Interviewer: The target is a DUF4258 domain-containing protein: MVIMSIILKITKHADDKRRLEGISINQIKTAIKRGSIIKQTDGYLAHYSYIKVAYKKIGKGVYKIKTVFVD

The starting antibody Fv, numbered sequentially along each chain, is: VH: QVQLQQSGPELVRPGASVKISCKASGYTFTEYAMNWVKQRPGQGLEWIGWIWPSDGYTKYNEKFKGKATLTVDKSSSTAFMQLSSLTSEDSAVYFCATMRNTKLDYWGQGTTVTVSS VL: DIVMTQAAFSNPVTLGTSASISCRSSKSLLDSNGYNRLYWYLQRPGQSPQLLIYRNSNRASGVPDRFSGSGSGTDFALRISRVEAEDVGVYYCGQNYDETYTFGTGTKLELK

In silico complex, binder last:
Amino acid sequence: MVIMSIILKITKHADDKRRLEGISINQIKTAIKRGSIIKQTDGYLAHYSYIKVAYKKIGKGVYKIKTVFVD
Amino acid sequence: QVQLQQSGPELVRPGASVKISCKASGYTFTEYAMNWVKQRPGQGLEWIGWIWPSDGYTKYNEKFKGKATLTVDKSSSTAFMQLSSLTSEDSAVYFCATMRNTKLDYWGQGTTVTVSS
Amino acid sequence: DIVMTQAAFSNPVTLGTSASISCRSSKSLLDSNGYNRLYWYLQRPGQSPQLLIYRNSNRASGVPDRFSGSGSGTDFALRISRVEAEDVGVYYCGQNYDETYTFGTGTKLELK
Repeated sequence: MVIMSIILKITKHADDKRRLEGISINQIKTAIKRGSIIKQTDGYLAHYSYIKVAYKKIGKGVYKIKTVFVD
Repeated sequence: QVQLQQSGPELVRPGASVKISCKASGYTFTEYAMNWVKQRPGQGLEWIGWIWPSDGYTKYNEKFKGKATLTVDKSSSTAFMQLSSLTSEDSAVYFCATMRNTKLDYWGQGTTVTVSS
Repeated sequence: DIVMTQAAFSNPVTLGTSASISCRSSKSLLDSNGYNRLYWYLQRPGQSPQLLIYRNSNRASGVPDRFSGSGSGTDFALRISRVEAEDVGVYYCGQNYDETYTFGTGTKLELK
């Protein structure tokens, strides 16, 4: 498994939000790798388990995390 | 099965410090924040703060800045809270609780701290 | 700071009947995602708090369906149908809308 090659560029807003929601960094990586992915106007939405992650792909294995939230 | 086992009761003098512990099992300790909550005798609950064990990130209720210090030992899956400059106002039961999916879902049994002259 | 207000005692109820416990917040708890950031806990005598309801409408794992949350914004209620002896204790509402938790002062469930 090459999940270790995933690099997250997490904004301060997204980091604060994920902590408030009780979401780990590993959960964000897992959602991007193994979640259901929906293309959006400006990026992607990953859904895995009870979380959703809005992100952009900004390089090979590099993801900008825009926000996270729970269902 | 998630379990949070807290250290035993403490009887301490005014002006001293105390450090209480919360040992976690049944989940990956570094994945989620550990919270601390104060309950004074016959009164409600006050949130003290959280610590994320993975990176040591803390957030405190402003009321407890300078009073409480949160730390972890990842190798033993144990969270700690130190209370400094104790007064009678610090006599309370202190709980640790996990935070997952926005909720404080598992709680320790509580540690009674009694500050007595 | 968001202040959570509860009465100290519920209306007395008979075992097997329904109870309702009210909670009011000083500010709307409805977040930008449409969730009310309101939580209910039960503390039975001599025990730790137990989470019952999270985000107002969701029962925590293992919590019977006779517990339900209602309300929105600033006014909330916990409903307990078919009250049992094990439901006796103090009920706290709590919120985490603004990155901190605050709790109400607790409502003791009173039986006739």

Designer: All structures here are computed models, and the binding outcomes are predicted from them, not measured.

Interviewer: What does light-chain R55A do?

Designer: Computed binding goes down. The arginine rests against target V70, and with alanine the complex has no reliable modelled arrangement. A methyl group probably cannot reach that far.

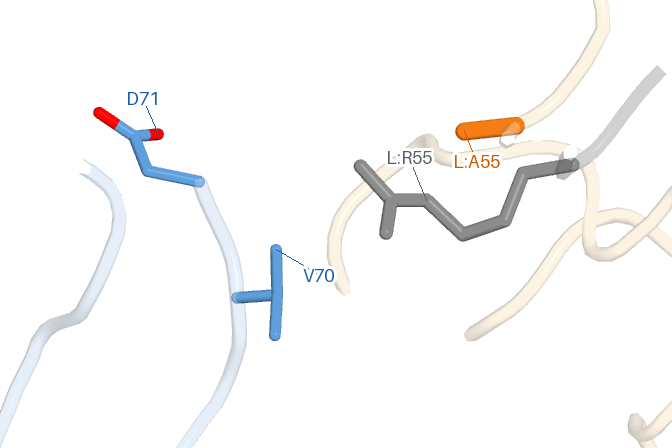
Light-chain R55A near target V70 and D71, with the old side chain gray, the new one orange and target residues blue. Dashes in these pictures mark polar contacts in a single prediction; the description keeps to bonds found in a majority of the models.

Interviewer: And light-chain Y35E?

Designer: The predicted effect is neutral, so the start remains the incumbent. Tyrosine only grazes target V70 and D71, and glutamate grazes D71, so there seems little contact to lose.

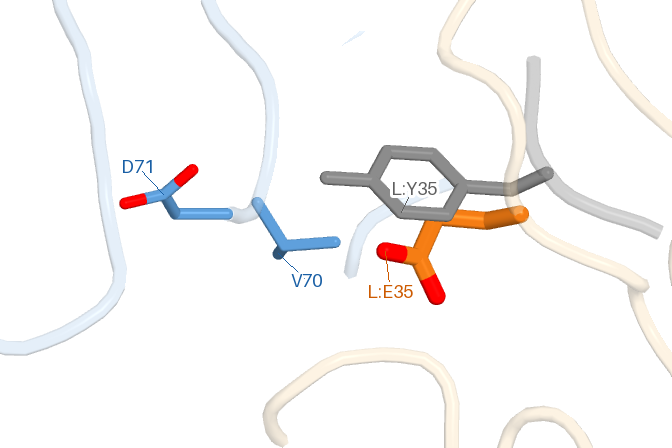
Light-chain Y35E near target V70 and D71.

Interviewer: What about light-chain N33E+R37I?

Designer: This candidate is predicted to bind far more weakly and cannot be placed reliably. N33 only skims target K17 and F69, whereas R37 forms a salt bridge with target E21. Losing that bridge is a plausible cause, but the edits are not separated.

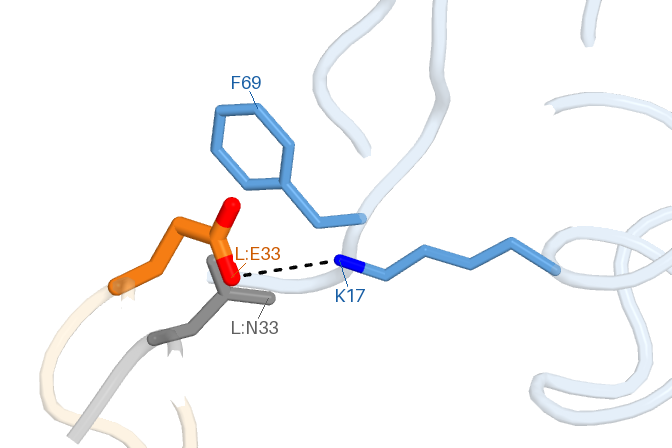
Light-chain N33E near target K17 and F69.

Interviewer: How does heavy-chain Y57D fare?

Designer: Computed binding drops sharply. The tyrosine lies against target R19, while aspartate yields no dependable complex. An acid might seem to suit arginine, but the ring's packing surface apparently matters more.

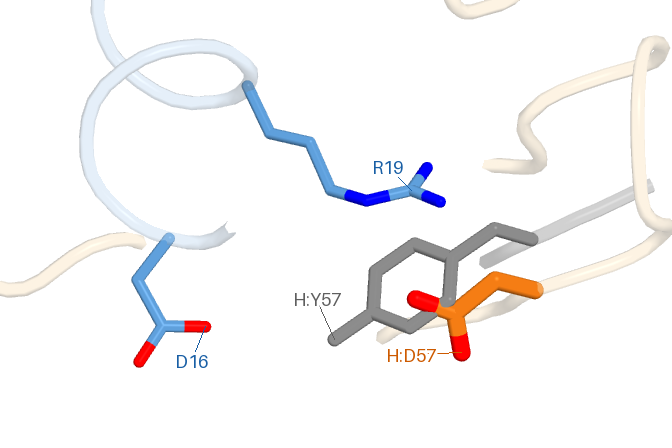
Heavy-chain Y57D near target D16 and R19.

Interviewer: And heavy-chain N101R?

Designer: Computed binding is about unchanged, and the incumbent stays. Both residues lean on target Y50. A backbone hydrogen bond to target E21 disappears, perhaps offset by a new one from light-chain Y35 to the backbone of target D71.

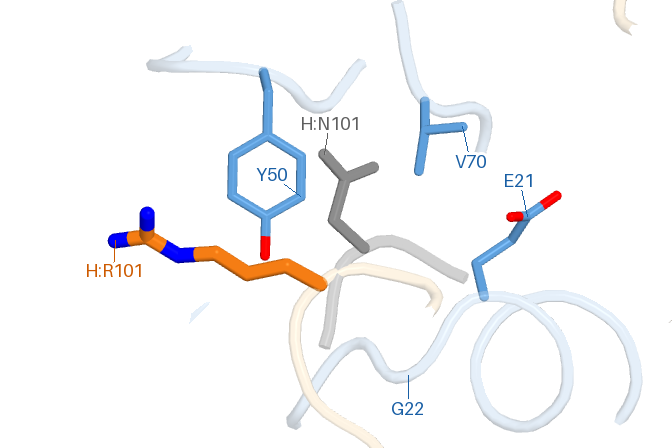
Heavy-chain N101R near target E21, G22, Y50 and V70.

Interviewer: What happens with light-chain T100P?

Designer: The predicted effect is positive, making this the incumbent. Neither residue holds a steady contact with the target. Elsewhere, heavy-chain Y32 gains packing on target G22 and S24 and a hydrogen bond to Q27, while light-chain E99 no longer sits by the like-charged target D16. Proline restricts the backbone, so it may act by shaping its loop.

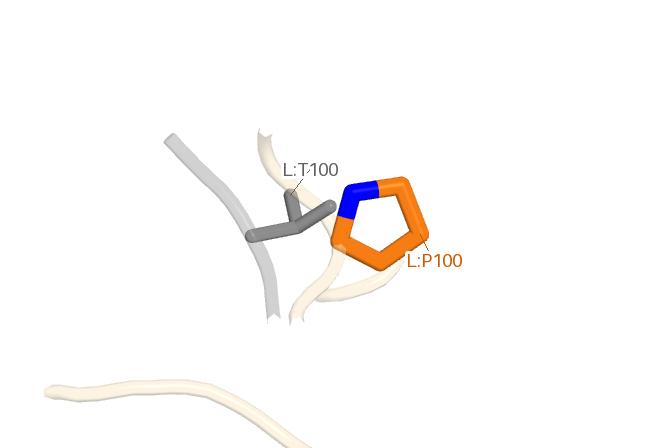
Light-chain T100P, with no target residue close enough to draw.

Interviewer: What about heavy-chain W52E?

Designer: It is expected to be a much weaker binder. Tryptophan covers target R19 and G22, and glutamate leaves the binding mode uncertain. A charge seemingly cannot replace that broad, flat surface.

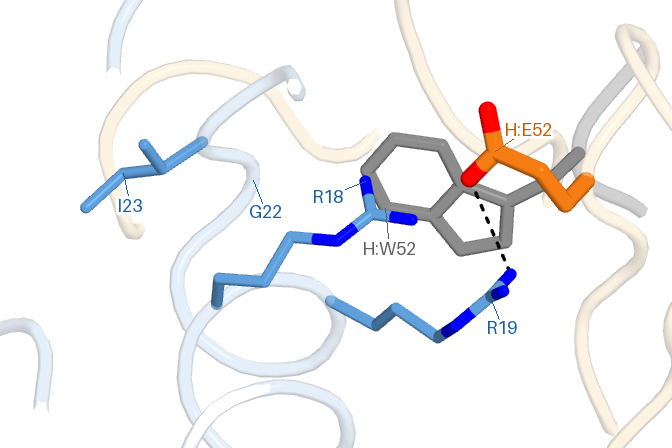
Heavy-chain W52E near target R18, R19, G22 and I23.

Interviewer: And heavy-chain E31D + light-chain Y35H?

Designer: Computed binding goes up, and both edits carry forward. Like the glutamate, D31 touches target S24 and hydrogen-bonds to N26. Where tyrosine packs against and hydrogen-bonds to target D71, H35 meets V70 and bonds to D71's backbone. Some heavy-chain contacts with target R19, G22 and Q27 vanish, so the gain has no clear explanation.

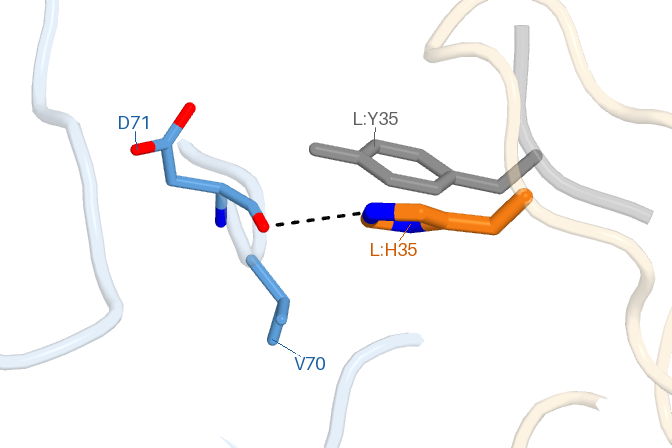
Light-chain Y35H near target V70 and D71.

Interviewer: What does heavy-chain Y57K do?

Designer: This candidate is predicted to bind more tightly and becomes the incumbent. Lysine keeps tyrosine's packing against target R19 despite the like charge. Its long chain may supply surface that aspartate lacks, and nearby target D15 and D16 may favor a base over an acid.

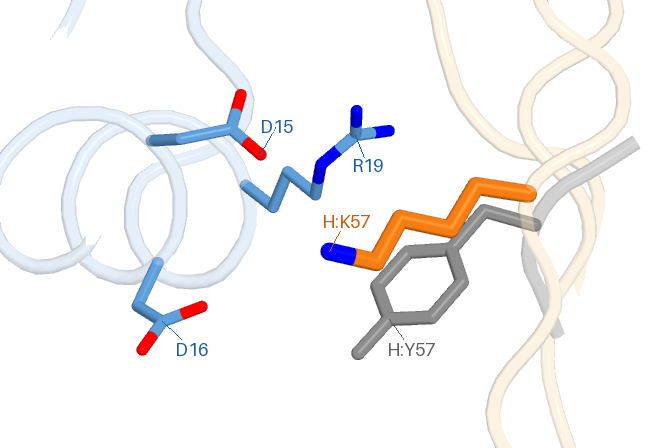
Heavy-chain Y57K near target D15, D16 and R19.

Interviewer: And the reversal, heavy-chain D31E?

Designer: The predicted effect is neutral, so D31 stays. Either acid contacts target S24 and N26. This suggests that the earlier pair owed more to light-chain Y35H.

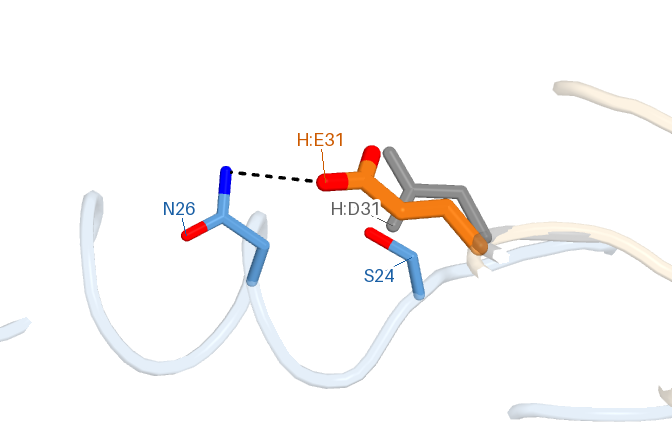
Heavy-chain D31E near target S24 and N26.

Interviewer: How about heavy-chain N101F + light-chain N33D+N96W?

Designer: The predicted effect is strongly negative. Heavy-chain 101 trades its backbone bond with target G22 and packing on Y50 for packing on E21. Light-chain 33 leaves target F69 and puts an acid near E21, while 96 still just brushes target L20. Heavy-chain T102 also loses its hold on E21. Disruption around that glutamate may be responsible, though no single edit can be blamed.

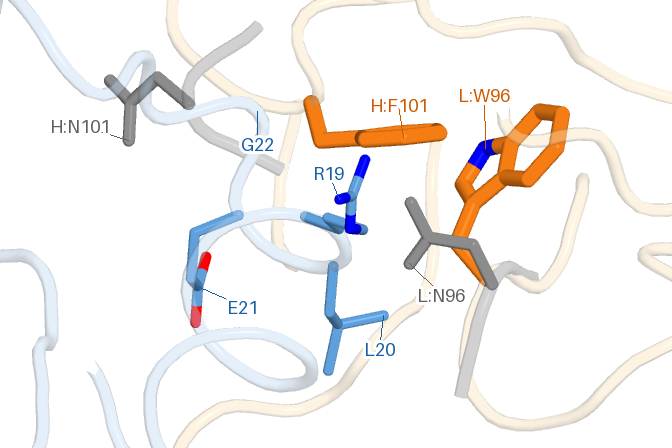
Heavy-chain N101F and light-chain N96W near target R19, L20, E21 and G22, with the old binder laid onto the new pose.

Interviewer: What about heavy-chain T102S + light-chain H35Y+E99T?

Designer: Computed binding rises, giving a new incumbent. S102 keeps threonine's backbone bond to target E21 and contact with V70, but swaps packing on E21 for another hydrogen bond. Y35 returns to target D71, and T99 brushes target L20, where glutamate had no stable contact. Heavy-chain W50, W52 and N101 regain contacts with target L20, G22 and E21, respectively, and light-chain D31 no longer crowds E21. A better fit around E21 may explain it, but the credit belongs to the set.

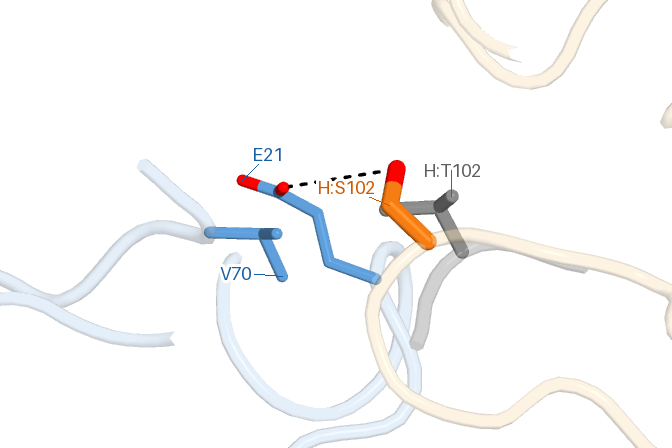
Heavy-chain T102S near target E21 and V70.

Interviewer: And heavy-chain W52Y?

Designer: It is predicted to bind much more weakly. Tyrosine still meets target R19 and adds a bond to its backbone, but loses G22. Heavy-chain W50 also loses target L20, and N101 its backbone bond to target E21. With glutamate also disfavored, the position appears to need tryptophan's larger ring system.

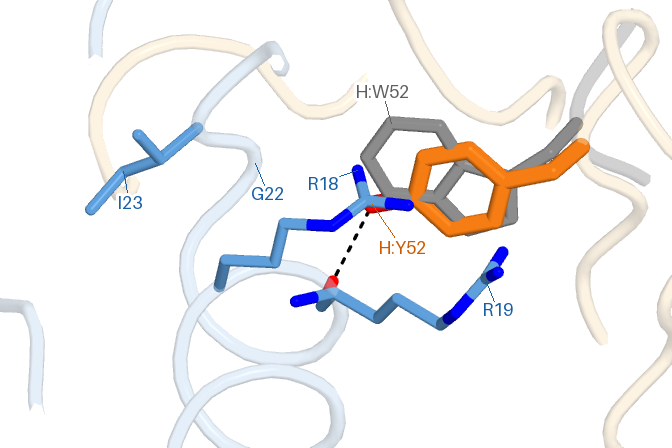
Heavy-chain W52Y near target R18, R19, G22 and I23.

Interviewer: What does heavy-chain S102N do?

Designer: Computed binding falls steeply. Asparagine keeps serine's contacts and adds packing on target E21, but heavy-chain N101 loses its bond to E21, light-chain R37 its packing there, and heavy-chain W50 its contact with target L20. Longer than serine or threonine, it may displace its neighbors.

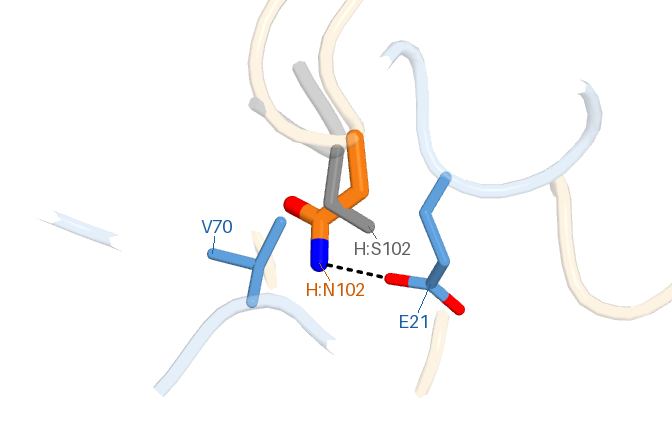
Heavy-chain S102N near target E21 and V70.

Interviewer: How does heavy-chain D55Q+M99Y fare?

Designer: This candidate is expected to be a far weaker binder. Y99 presses on target L20, E21 and G22, which methionine only skims, and bonds to L20's backbone. However, neutral Q55 gives up the salt bridge to target R19, and heavy-chain W50 loses R19 and L20. The missing charge, the added bulk or both could be responsible.

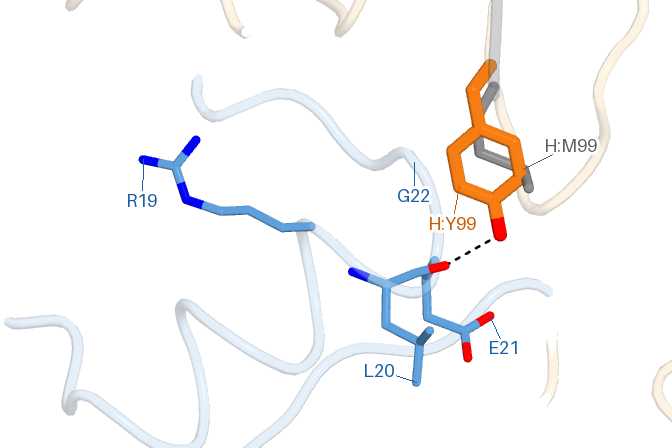
Heavy-chain M99Y near target R19, L20, E21 and G22.

Interviewer: And heavy-chain M99S+S102A + light-chain N96Y?

Designer: The predicted effect is negative and large. A102 keeps the backbone bond to target E21 but loses serine's additional hydrogen bond and its V70 contact. S99 grazes only target G22, and Y96, like asparagine, hardly reaches target L20. Heavy-chain N101 loses bonds to target E21 and Q27. The missing hydroxyl may matter, but its effect is not isolated.

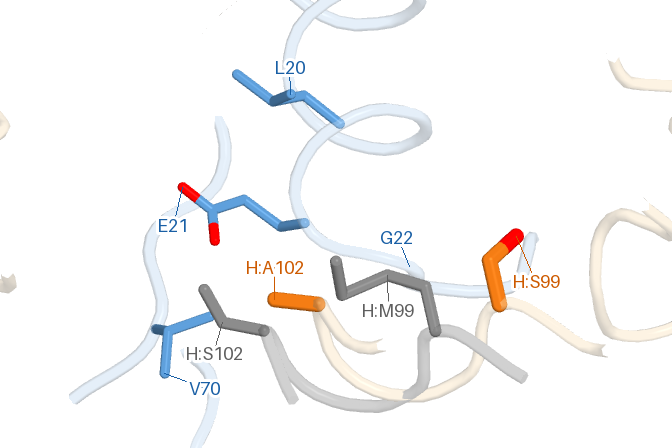
Heavy-chain S102A and M99S near target L20, E21, G22 and V70.

Interviewer: Which candidate is best overall?

Designer: The incumbent carrying heavy-chain E31D+Y57K+T102S and light-chain E99T+T100P, which is predicted to bind far more tightly than the start: VH: QVQLQQSGPELVRPGASVKISCKASGYTFTDYAMNWVKQRPGQGLEWIGWIWPSDGKTKYNEKFKGKATLTVDKSSSTAFMQLSSLTSEDSAVYFCATMRNSKLDYWGQGTTVTVSS VL: DIVMTQAAFSNPVTLGTSASISCRSSKSLLDSNGYNRLYWYLQRPGQSPQLLIYRNSNRASGVPDRFSGSGSGTDFALRISRVEAEDVGVYYCGQNYDTPYTFGTGTKLELK

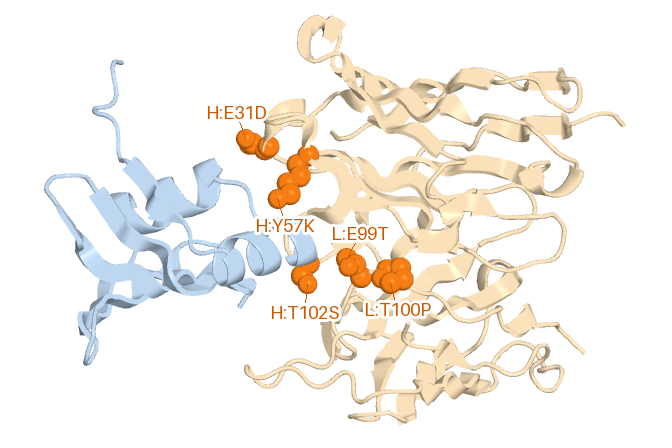
The final complex, with the target pale blue, the binder pale orange and side chains that differ from the start as orange spheres.

Interviewer: What does this target want from a binder?

Designer: The predictions favor a close fit around target R19 through G22. On the heavy chain, that means tryptophans at 50 and 52, aspartate at 55 pairing with target R19, and a long side chain at 57, preferably lysine. Target E21 is held by the backbones of heavy-chain 101 and 102, a small hydroxyl side chain at 102, and light-chain R37. Light-chain R55 and Y35 cover target V70 and D71, while light-chain P100 seems to help indirectly.

They disfavor acids at heavy-chain 52 and 57, a smaller ring at 52, asparagine at 102, and trimming light-chain R55. Combinations that remove either salt bridge also fare poorly, as do new contacts that come at the expense of those around target L20 and E21.